The target is the SMODS-associated and fused to various effectors domain-containing protein from Dyadobacter, or possibly one domain of it.

Target sequence: MGQPHYKIEYSIARKAYLFVSQGRHGCVDKVVTFQLIGNDIYNLAFGDWKRDDIEFDDLVVTDNGDMEMVLSTVIEITKMFLAANPDVYVYFTGSTAARTRLYQIIIGNISEIVVGQYDVWGELEGHWVPFEKNVNYEAFLVSKSL

Starting minibinder: MSLITLFREIYKIYEELVEKGEMNEKTVEATLKKFKESGVATPRQQKQIRAFFYLLLYLYKKEKAAQ

Predicted structure:
């Protein structure tokens, strides 16, 4: 039953990507947005979407037992964003150490497919280096390869 | 303080340090210490802004090396 990612919808009004997590808590609405934080650098913000939300900063993330599927969906959204914005960087971290480690695992599993299309970096102990499998980075940066 | 506001404040400080010729690990650490001591950032936020500030240092050094 594992899908590579959930169905993704874009809300023009919210300037945000939406999908629905399905698992032990039923349907949980998720949002991903890209926030400009520097010259051509966007922060990826991701979490639960509540209908009253107008800002997407430090969002709560309900674990529905599907976090691998959720993070794969976030990765696909990031690819869509970079296709629409080819000359920018996307900076992201997990909201927890466990979620950050899961990003590393998922990126590592697809790294051979993305080589040549995307440049990926990880941060470890104040050092930014090209992404390598099986390293527990604290943060990630991604851009389209030129 | 929100994470997005913290990132934008870090970027502003970065631009000032670059203009003064003072963008280096010492000034990055001094700035991060100020954010920690002021209490405006949670411990998780402190890690996130640290990673971002070191990203800016990395990109700065990379750009300088290409000139």
């Amino acid at each position: 039953m594992g899908q590579p990612h959930y169905k993704i919808e874009y809300s023009i009004a919210r300037k945000a990507y939406l999908f629905v997590s399905q698992g032990r808590h039923g349907c949980v609405d998720k949002v991903v947005t890209f926030q400009l934080i520097g010259n051509d650098i966007y922060n990826l913000a991701f979490g639960d979407w509540k209908r009253d939300d107008i800002e997407f900063d430090d969002l709560v993330v309900t674990d529905n037992g599907d976090m691998e599927m959720v993070l794969s969906t976030v990765i696909e959204i990031t690819k869509m964003f970079l296709a629409a914005n080819p000359d920018v960087y996307v900076y992201f971290t997990g909201s927890t150490a466990a979620r950050t480690r899961l990003y590393q695992i998922i990126i590592g599993n697809i790294s051979e497919i993305v080589v040549g299309q995307y440049d990926v970096w990880g941060e470890l102990e104040g050092h930014w280096v090209p992404f390598e499998k099986n390293v527990n980075y604290e943060a990630f940066l991604v851009s389209k390869s030129l | 303080m929100s994470l997005i506001t913290l990132f934008r404040e870090i970027y502003k400080i970065y631009e000032e340090l670059v203009e003064k010729g003072e963008m280096n690990e010492k000034t990055v650490e001094a700035t991060l210490k100020k954010f920690k001591e002021s209490g405006v950032a949670t411990p998780r936020q402190q890690k996130q802004i640290r990673a971002f500030f070191y990203l800016l240092l990395y990109l700065y050094k990379k750009e300088k090396a290409a000139q």

All structures and binding effects here are computed predictions rather than measurements.

Think of the first candidate, F52E+L55V, as a large downgrade to predicted binding. In the starting design, our baseline, Phe52 and Leu55 of the binder's third helix cover a hydrophobic patch on the target's strands: Phe52 meets Ile37, Ile41 and Tyr91, while Leu55 meets Tyr91, Trp128 and Leu141. The candidate cannot be placed reliably on the target. A carboxylate and a shortened side chain both seem ill suited to this patch, though their effects cannot be separated.

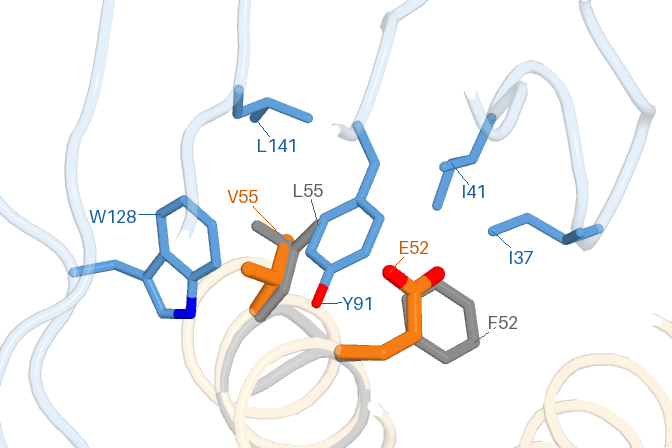
F52E+L55V laid onto the baseline pose near target Ile37, Ile41, Tyr91, Trp128 and Leu141, with old side chains gray, new ones orange and target residues blue. Here and below, any dashes link polar atoms that lie close in one sampled model; only those that persist from model to model count as bonds in the text.

A30E in the binder, compared with the baseline, produces about equivalent predicted binding. Neither alanine nor glutamate at this second-helix position makes a lasting contact with the target, which probably explains the indifference. Ala30 stays.

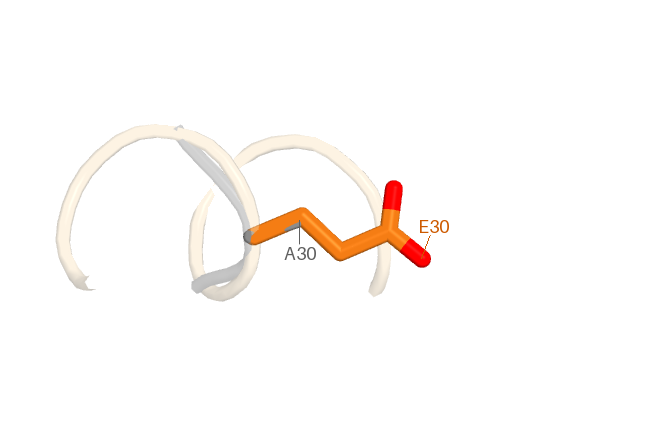
A30E, with no target residue close enough to be drawn.

F7L+E9I is strongly favorable for predicted binding and becomes the baseline. In the first helix, Leu7 lies against the same target residues as the phenylalanine did, Ile37, Asn43 and Tyr91, while position 9 stays clear of the target before and after. The binder's Arg8 now leans on target Ile37, although its Tyr11 loses a hydrogen bond to the Asn39 backbone and its Leu55 leaves Tyr91. A smaller side chain may let the helix seat better, but this pair alone cannot assign the credit.

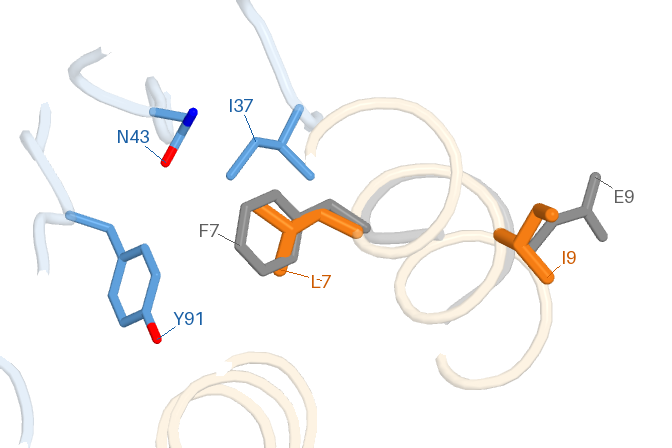
F7L+E9I, with target Ile37, Asn43 and Tyr91.

Versus the new baseline, Q48F is predicted to bind much worse. The binder's Gln48 both rests against target Thr93 and hydrogen-bonds to it. Phenylalanine keeps the touch and the main-chain bond to target Tyr91, but its ring cannot replace the amide's hydrogen bond. Nearby, the binder's Arg44 loses its bond to the Gly94 backbone and its salt bridge with Glu138. This corner of the target appears to need a polar partner.

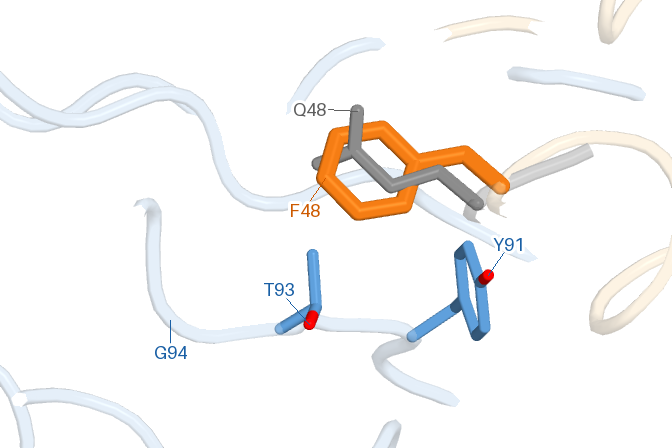
Q48F, with target Tyr91, Thr93 and Gly94.

Given L7F+L56E, the model expects greatly diminished binding. The restored Phe7 meets target Ile37, Asn43 and Tyr91 as leucine does, but the binder's Arg8 comes off Ile37. Binder Leu56 only grazes target Ile41, whereas Glu56 hydrogen-bonds to target Asn39. The binder's Lys47 also reaches Glu138, and its Leu55 picks up Ile41 and Tyr91. These additions do not rescue the candidate, so extra contacts are evidently no guarantee of a better fit.

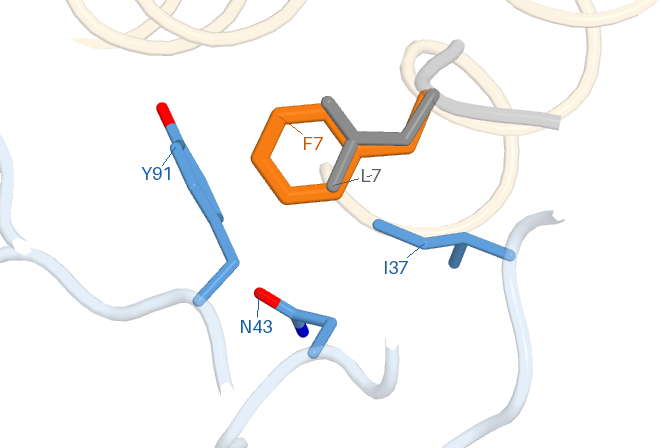
L7F, with target Ile37, Asn43 and Tyr91.

Think of A51K+F52H as a large step down in modelled binding. Binder Ala51 sits against target Glu123, and lysine there forms salt bridges with Glu123 and Glu138 while keeping the main-chain bond to Trp128. However, His52 holds only Ile37, giving up the phenylalanine's contact with Tyr91. The binder's Leu7 also leaves Tyr91, and its Arg44 loses Gly94 and Glu138. Lysine may simply compete with Arg44 for the same acid, and histidine may be too polar for the patch; either could contribute.

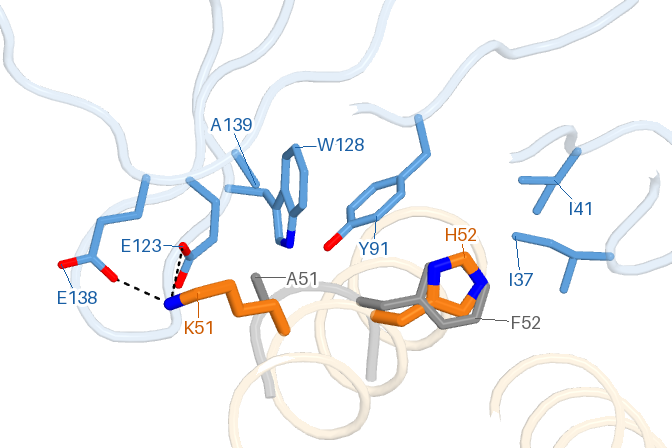
A51K+F52H, with target residues including Ile37, Tyr91, Glu123, Trp128 and Glu138.

L59Y, compared with the baseline, produces looser predicted binding. Leu59, late in the binder's third helix, only brushes target Ile41 and Tyr89. Tyrosine settles against target Leu141 instead, and the binder's Phe52 gains a main-chain bond to Tyr91. The contacts do not explain the loss, though the hydroxyl finds no evident partner in these largely nonpolar surroundings.

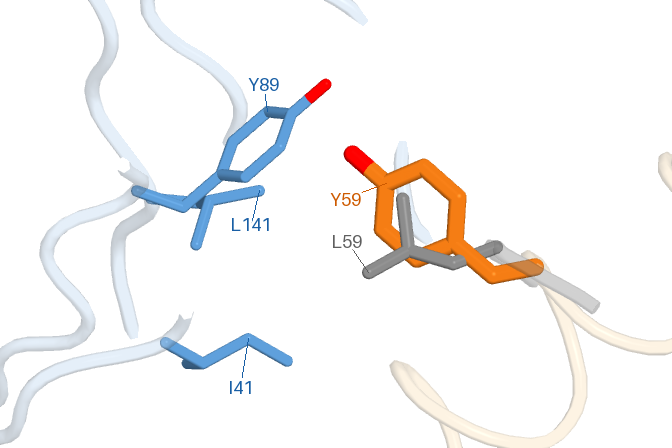
L59Y, with target Ile41, Tyr89 and Leu141.

R8H+L55N is highly unfavorable for predicted binding. In the baseline, the binder's Arg8 hydrogen-bonds to the backbone of target Leu36 and lies along Ile37, while its Leu55 covers Trp128 and Leu141. The candidate has no dependable bound arrangement. Histidine lacks arginine's reach and asparagine puts an amide against hydrophobic side chains, so both helices may lose their footing.

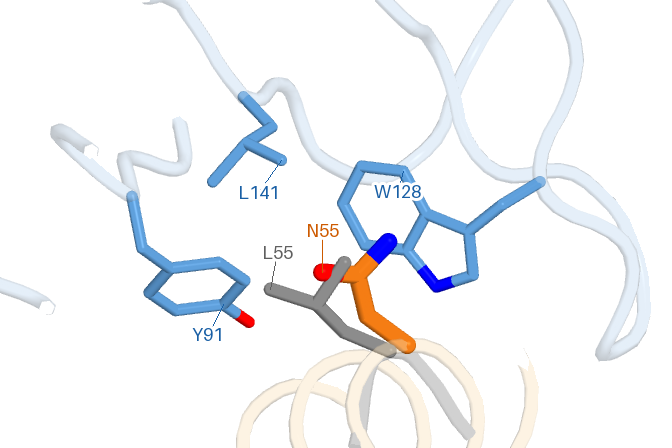
L55N laid onto the baseline pose, with target Tyr91, Trp128 and Leu141.

Versus the baseline, Y11R+L55I binds far worse in the model. The binder's Tyr11 normally lies over target Gly38, where the absence of a side chain leaves room for a flat ring. Isoleucine keeps position 55 hydrophobic but branches closer to the backbone, which could spoil its fit against target Trp128 and Leu141. Again no convincing complex emerges, and either replacement could be responsible.

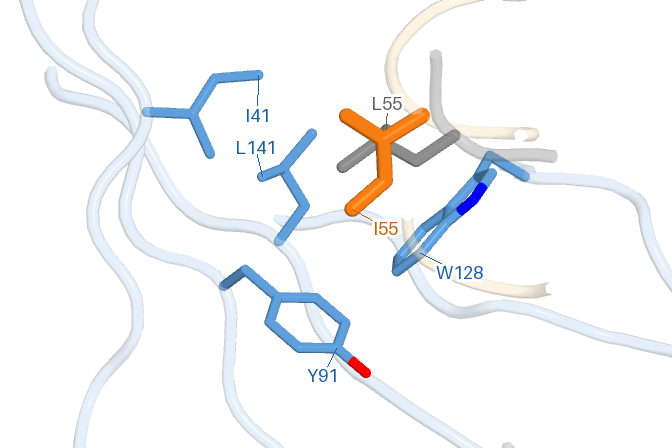
L55I, with target Ile41, Tyr91, Trp128 and Leu141.

Given Y54G, the model expects essentially unaltered binding. The binder's Tyr54 rests on the target loop at Gly126, whereas glycine manages only a faint touch on target Trp128. Since the whole ring can go at little cost, its contact is probably peripheral. The baseline keeps Tyr54.

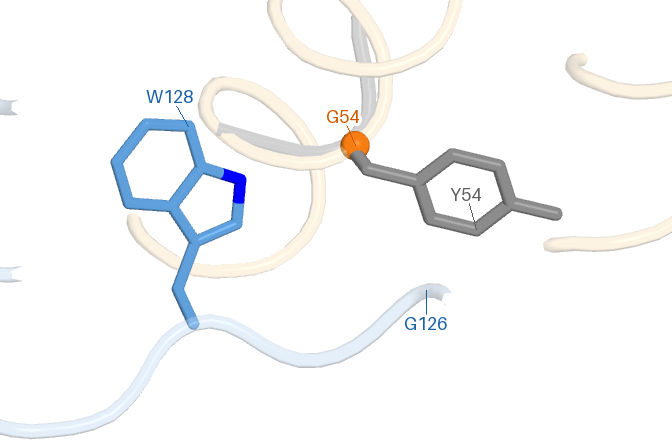
Y54G, with target Gly126 and Trp128.

Think of L3F+I4Q as a major downgrade to expected binding. At the start of the first helix, Leu3 hardly reaches target Asp58, while Phe3 makes a main-chain bond to it and extends to target Tyr91. Gln4 retains isoleucine's contacts with target Gln35 and Asp57 and adds a hydrogen bond to Gln35. The cost may lie elsewhere: the binder's Leu7 loses Tyr91, and the hydrogen bond to target Thr93 passes from Gln48 to Arg44. The new ring could be crowding its neighbors, but neither replacement is isolated.

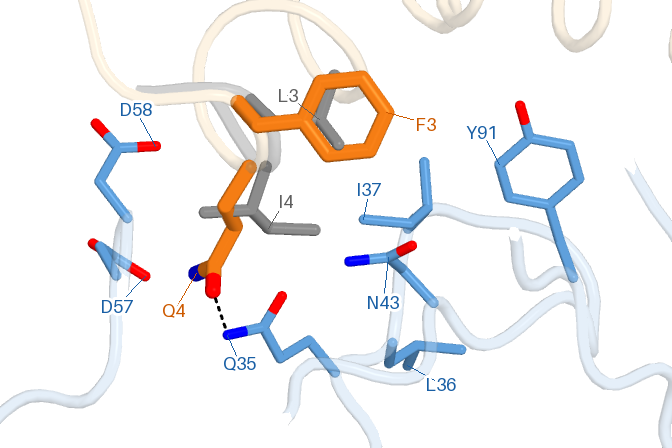
L3F+I4Q, with target residues including Gln35, Asp57, Asp58 and Tyr91.

L55E+Y58I, set against the baseline, produces much looser predicted binding. The binder's Tyr58 lies against target Trp121 and Trp128 and hydrogen-bonds to Trp121, and its Leu55 shares Trp128. These replacements remove an aromatic partner for the tryptophans and put a charge beside them, and the model finds no trustworthy placement. Every candidate that alters Leu55 has behaved this way, though always with a second replacement present.

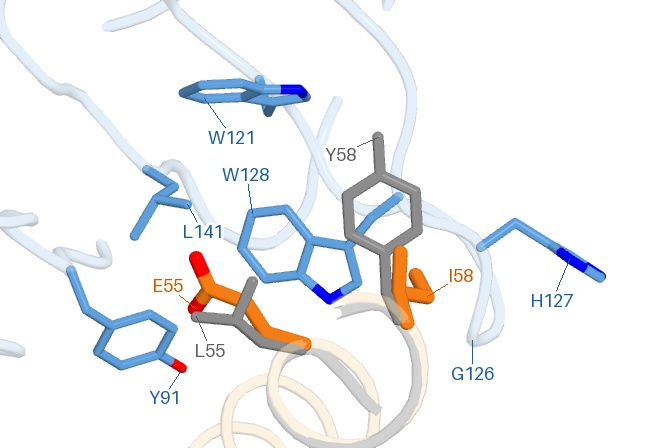
L55E+Y58I laid onto the baseline pose, with target residues including Trp121, Trp128 and Leu141.

I4M is unfavorable for predicted binding. The binder's Ile4 sits against target Gln35 and Asp57. Methionine keeps Gln35 but trades Asp57 for Ile37 and Asn43, target residues that the binder's Leu7 already covers. My inference is that a compact side chain, staying near the Asp57 loop, serves better than a long flexible one.

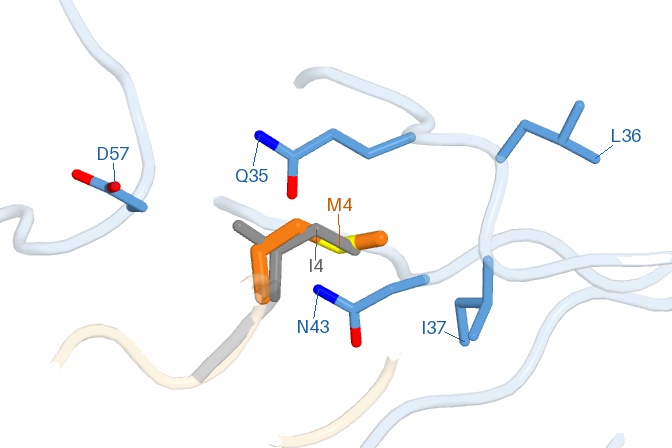
I4M, with target Gln35, Leu36, Ile37, Asn43 and Asp57.

Versus the baseline, K62M is predicted to bind about equally well. Lys62, toward the end of the third helix, just skims target Trp121, and methionine makes no persistent contact. There seems little to gain or lose at this edge, and Lys62 remains.

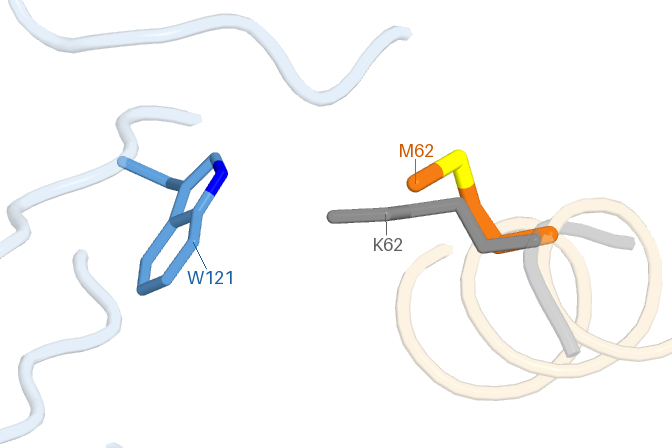
K62M, with target Trp121.

Given L7F alone, the model expects sharply diminished binding. This restores phenylalanine while leaving the binder's Ile9 in place, so it points to Leu7 as the main source of the gain from F7L+E9I. It also shows that L7F+L56E could have fared badly without any harm from the glutamate. Both side chains touch target Ile37, Asn43 and Tyr91, so the contacts alone do not explain the preference; leucine's size and shape presumably fit better.

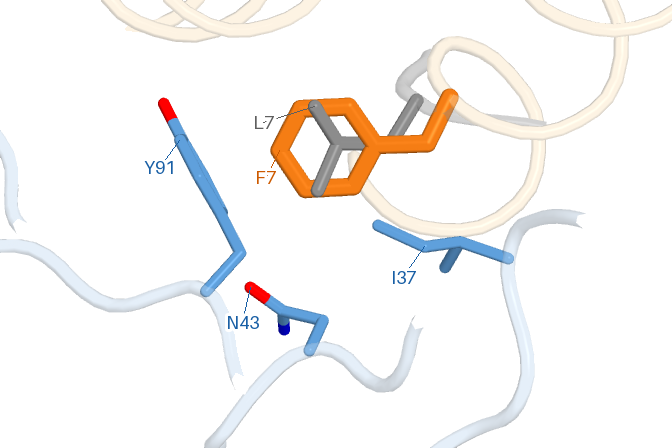
L7F, with target Ile37, Asn43 and Tyr91.

Think of I4T+A51S as roughly neutral for predicted binding. Thr4, compact and branched like isoleucine, hydrogen-bonds to target Gln35 and Asp57, and the binder's Ser2 and Leu3 also bond to Asp57. Ser51 hydrogen-bonds to target Glu123, touches Tyr91 and keeps the main-chain bond to Trp128. Meanwhile the binder's Arg44 exchanges its Glu138 salt bridge for a bond to the Ser95 backbone, and its Gln48 fits less closely against Thr93. The new bonds may merely replace bonds to water. Neither replacement is carried forward.

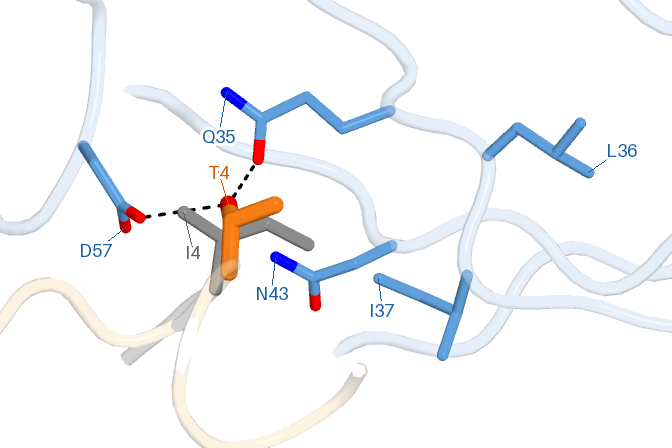
I4T, with target Gln35, Leu36, Ile37, Asn43 and Asp57.

R8K+Q48H, compared with the baseline, produces far looser modelled binding. Lys8 keeps the charge but loses arginine's hydrogen bond to the target's Leu36 backbone, and only skims Leu36 and Ile37. His48, like phenylalanine before it, touches target Thr93 without hydrogen-bonding to it. The binder's Leu7 also loses Tyr91, and its Arg44 loses Glu138. The blame cannot be divided, but similar charge or polarity seems insufficient without the right geometry.

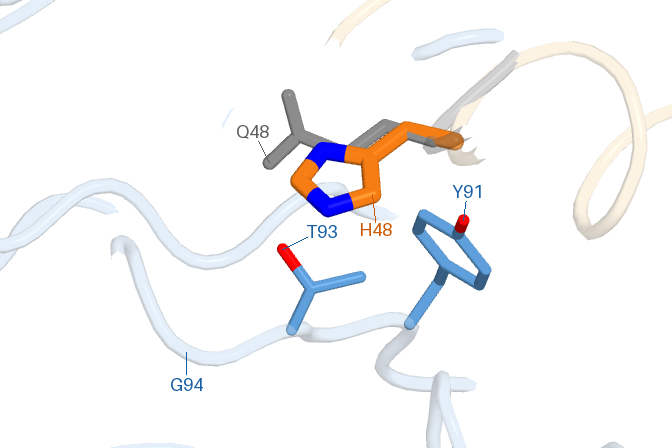
Q48H, with target Tyr91, Thr93 and Gly94.

L59F is favorable for predicted binding and becomes the baseline. Where leucine merely brushed target Ile41 and Tyr89, phenylalanine sits firmly against both and reaches Leu141 too. The salt bridge between binder Arg44 and target Glu138 disappears, so it is apparently dispensable. Since tyrosine fared worse than leucine here, I infer that the site welcomes a larger hydrophobic ring but accommodates its hydroxyl poorly.

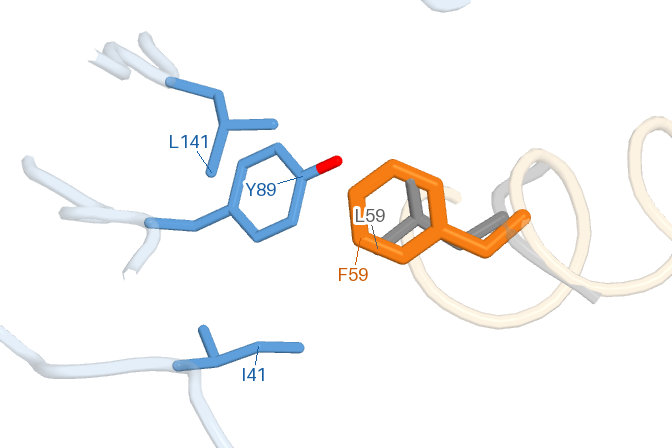
L59F, with target Ile41, Tyr89 and Leu141.

The best design overall carries F7L+E9I+L59F. It is predicted to bind far better than the starting design, with a confidently modelled interface.

Final sequence: MSLITLLRIIYKIYEELVEKGEMNEKTVEATLKKFKESGVATPRQQKQIRAFFYLLLYFYKKEKAAQ

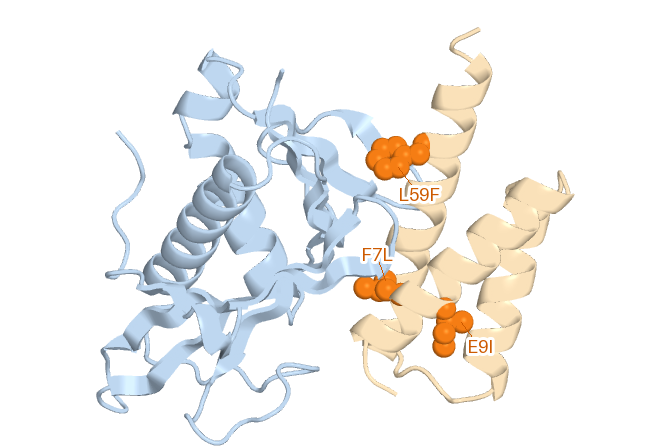
The whole final complex, with the target pale blue, the binder pale orange and the side chains that differ from the start as orange spheres.

The predictions favor a binder whose first and third helices cover the target's hydrophobic strand surface with closely fitted side chains. The clearest preferences are leucine over phenylalanine at binder position 7, against target Ile37 and Asn43, and phenylalanine over leucine or tyrosine at 59, against Ile41, Tyr89 and Leu141. On evidence from paired replacements only, they also favor keeping the binder's Phe52 over Ile37, Ile41 and Tyr91, its Leu55 over Trp128 and Leu141, its Tyr58 against Trp121 and Trp128, and its Tyr11 over Gly38.

Around that core, the model prefers glutamine at binder position 48 to hydrogen-bond with target Thr93 and, less certainly, arginine at 8 to reach the Leu36 backbone. Compact residues appear to suit positions 4 and 51, while 30, 54 and 62 tolerate the replacements tried. The predictions argue against putting charged or polar groups on the hydrophobic patch, placing a ring at 48, or adding hydrogen bonds and salt bridges at the expense of the core's fit.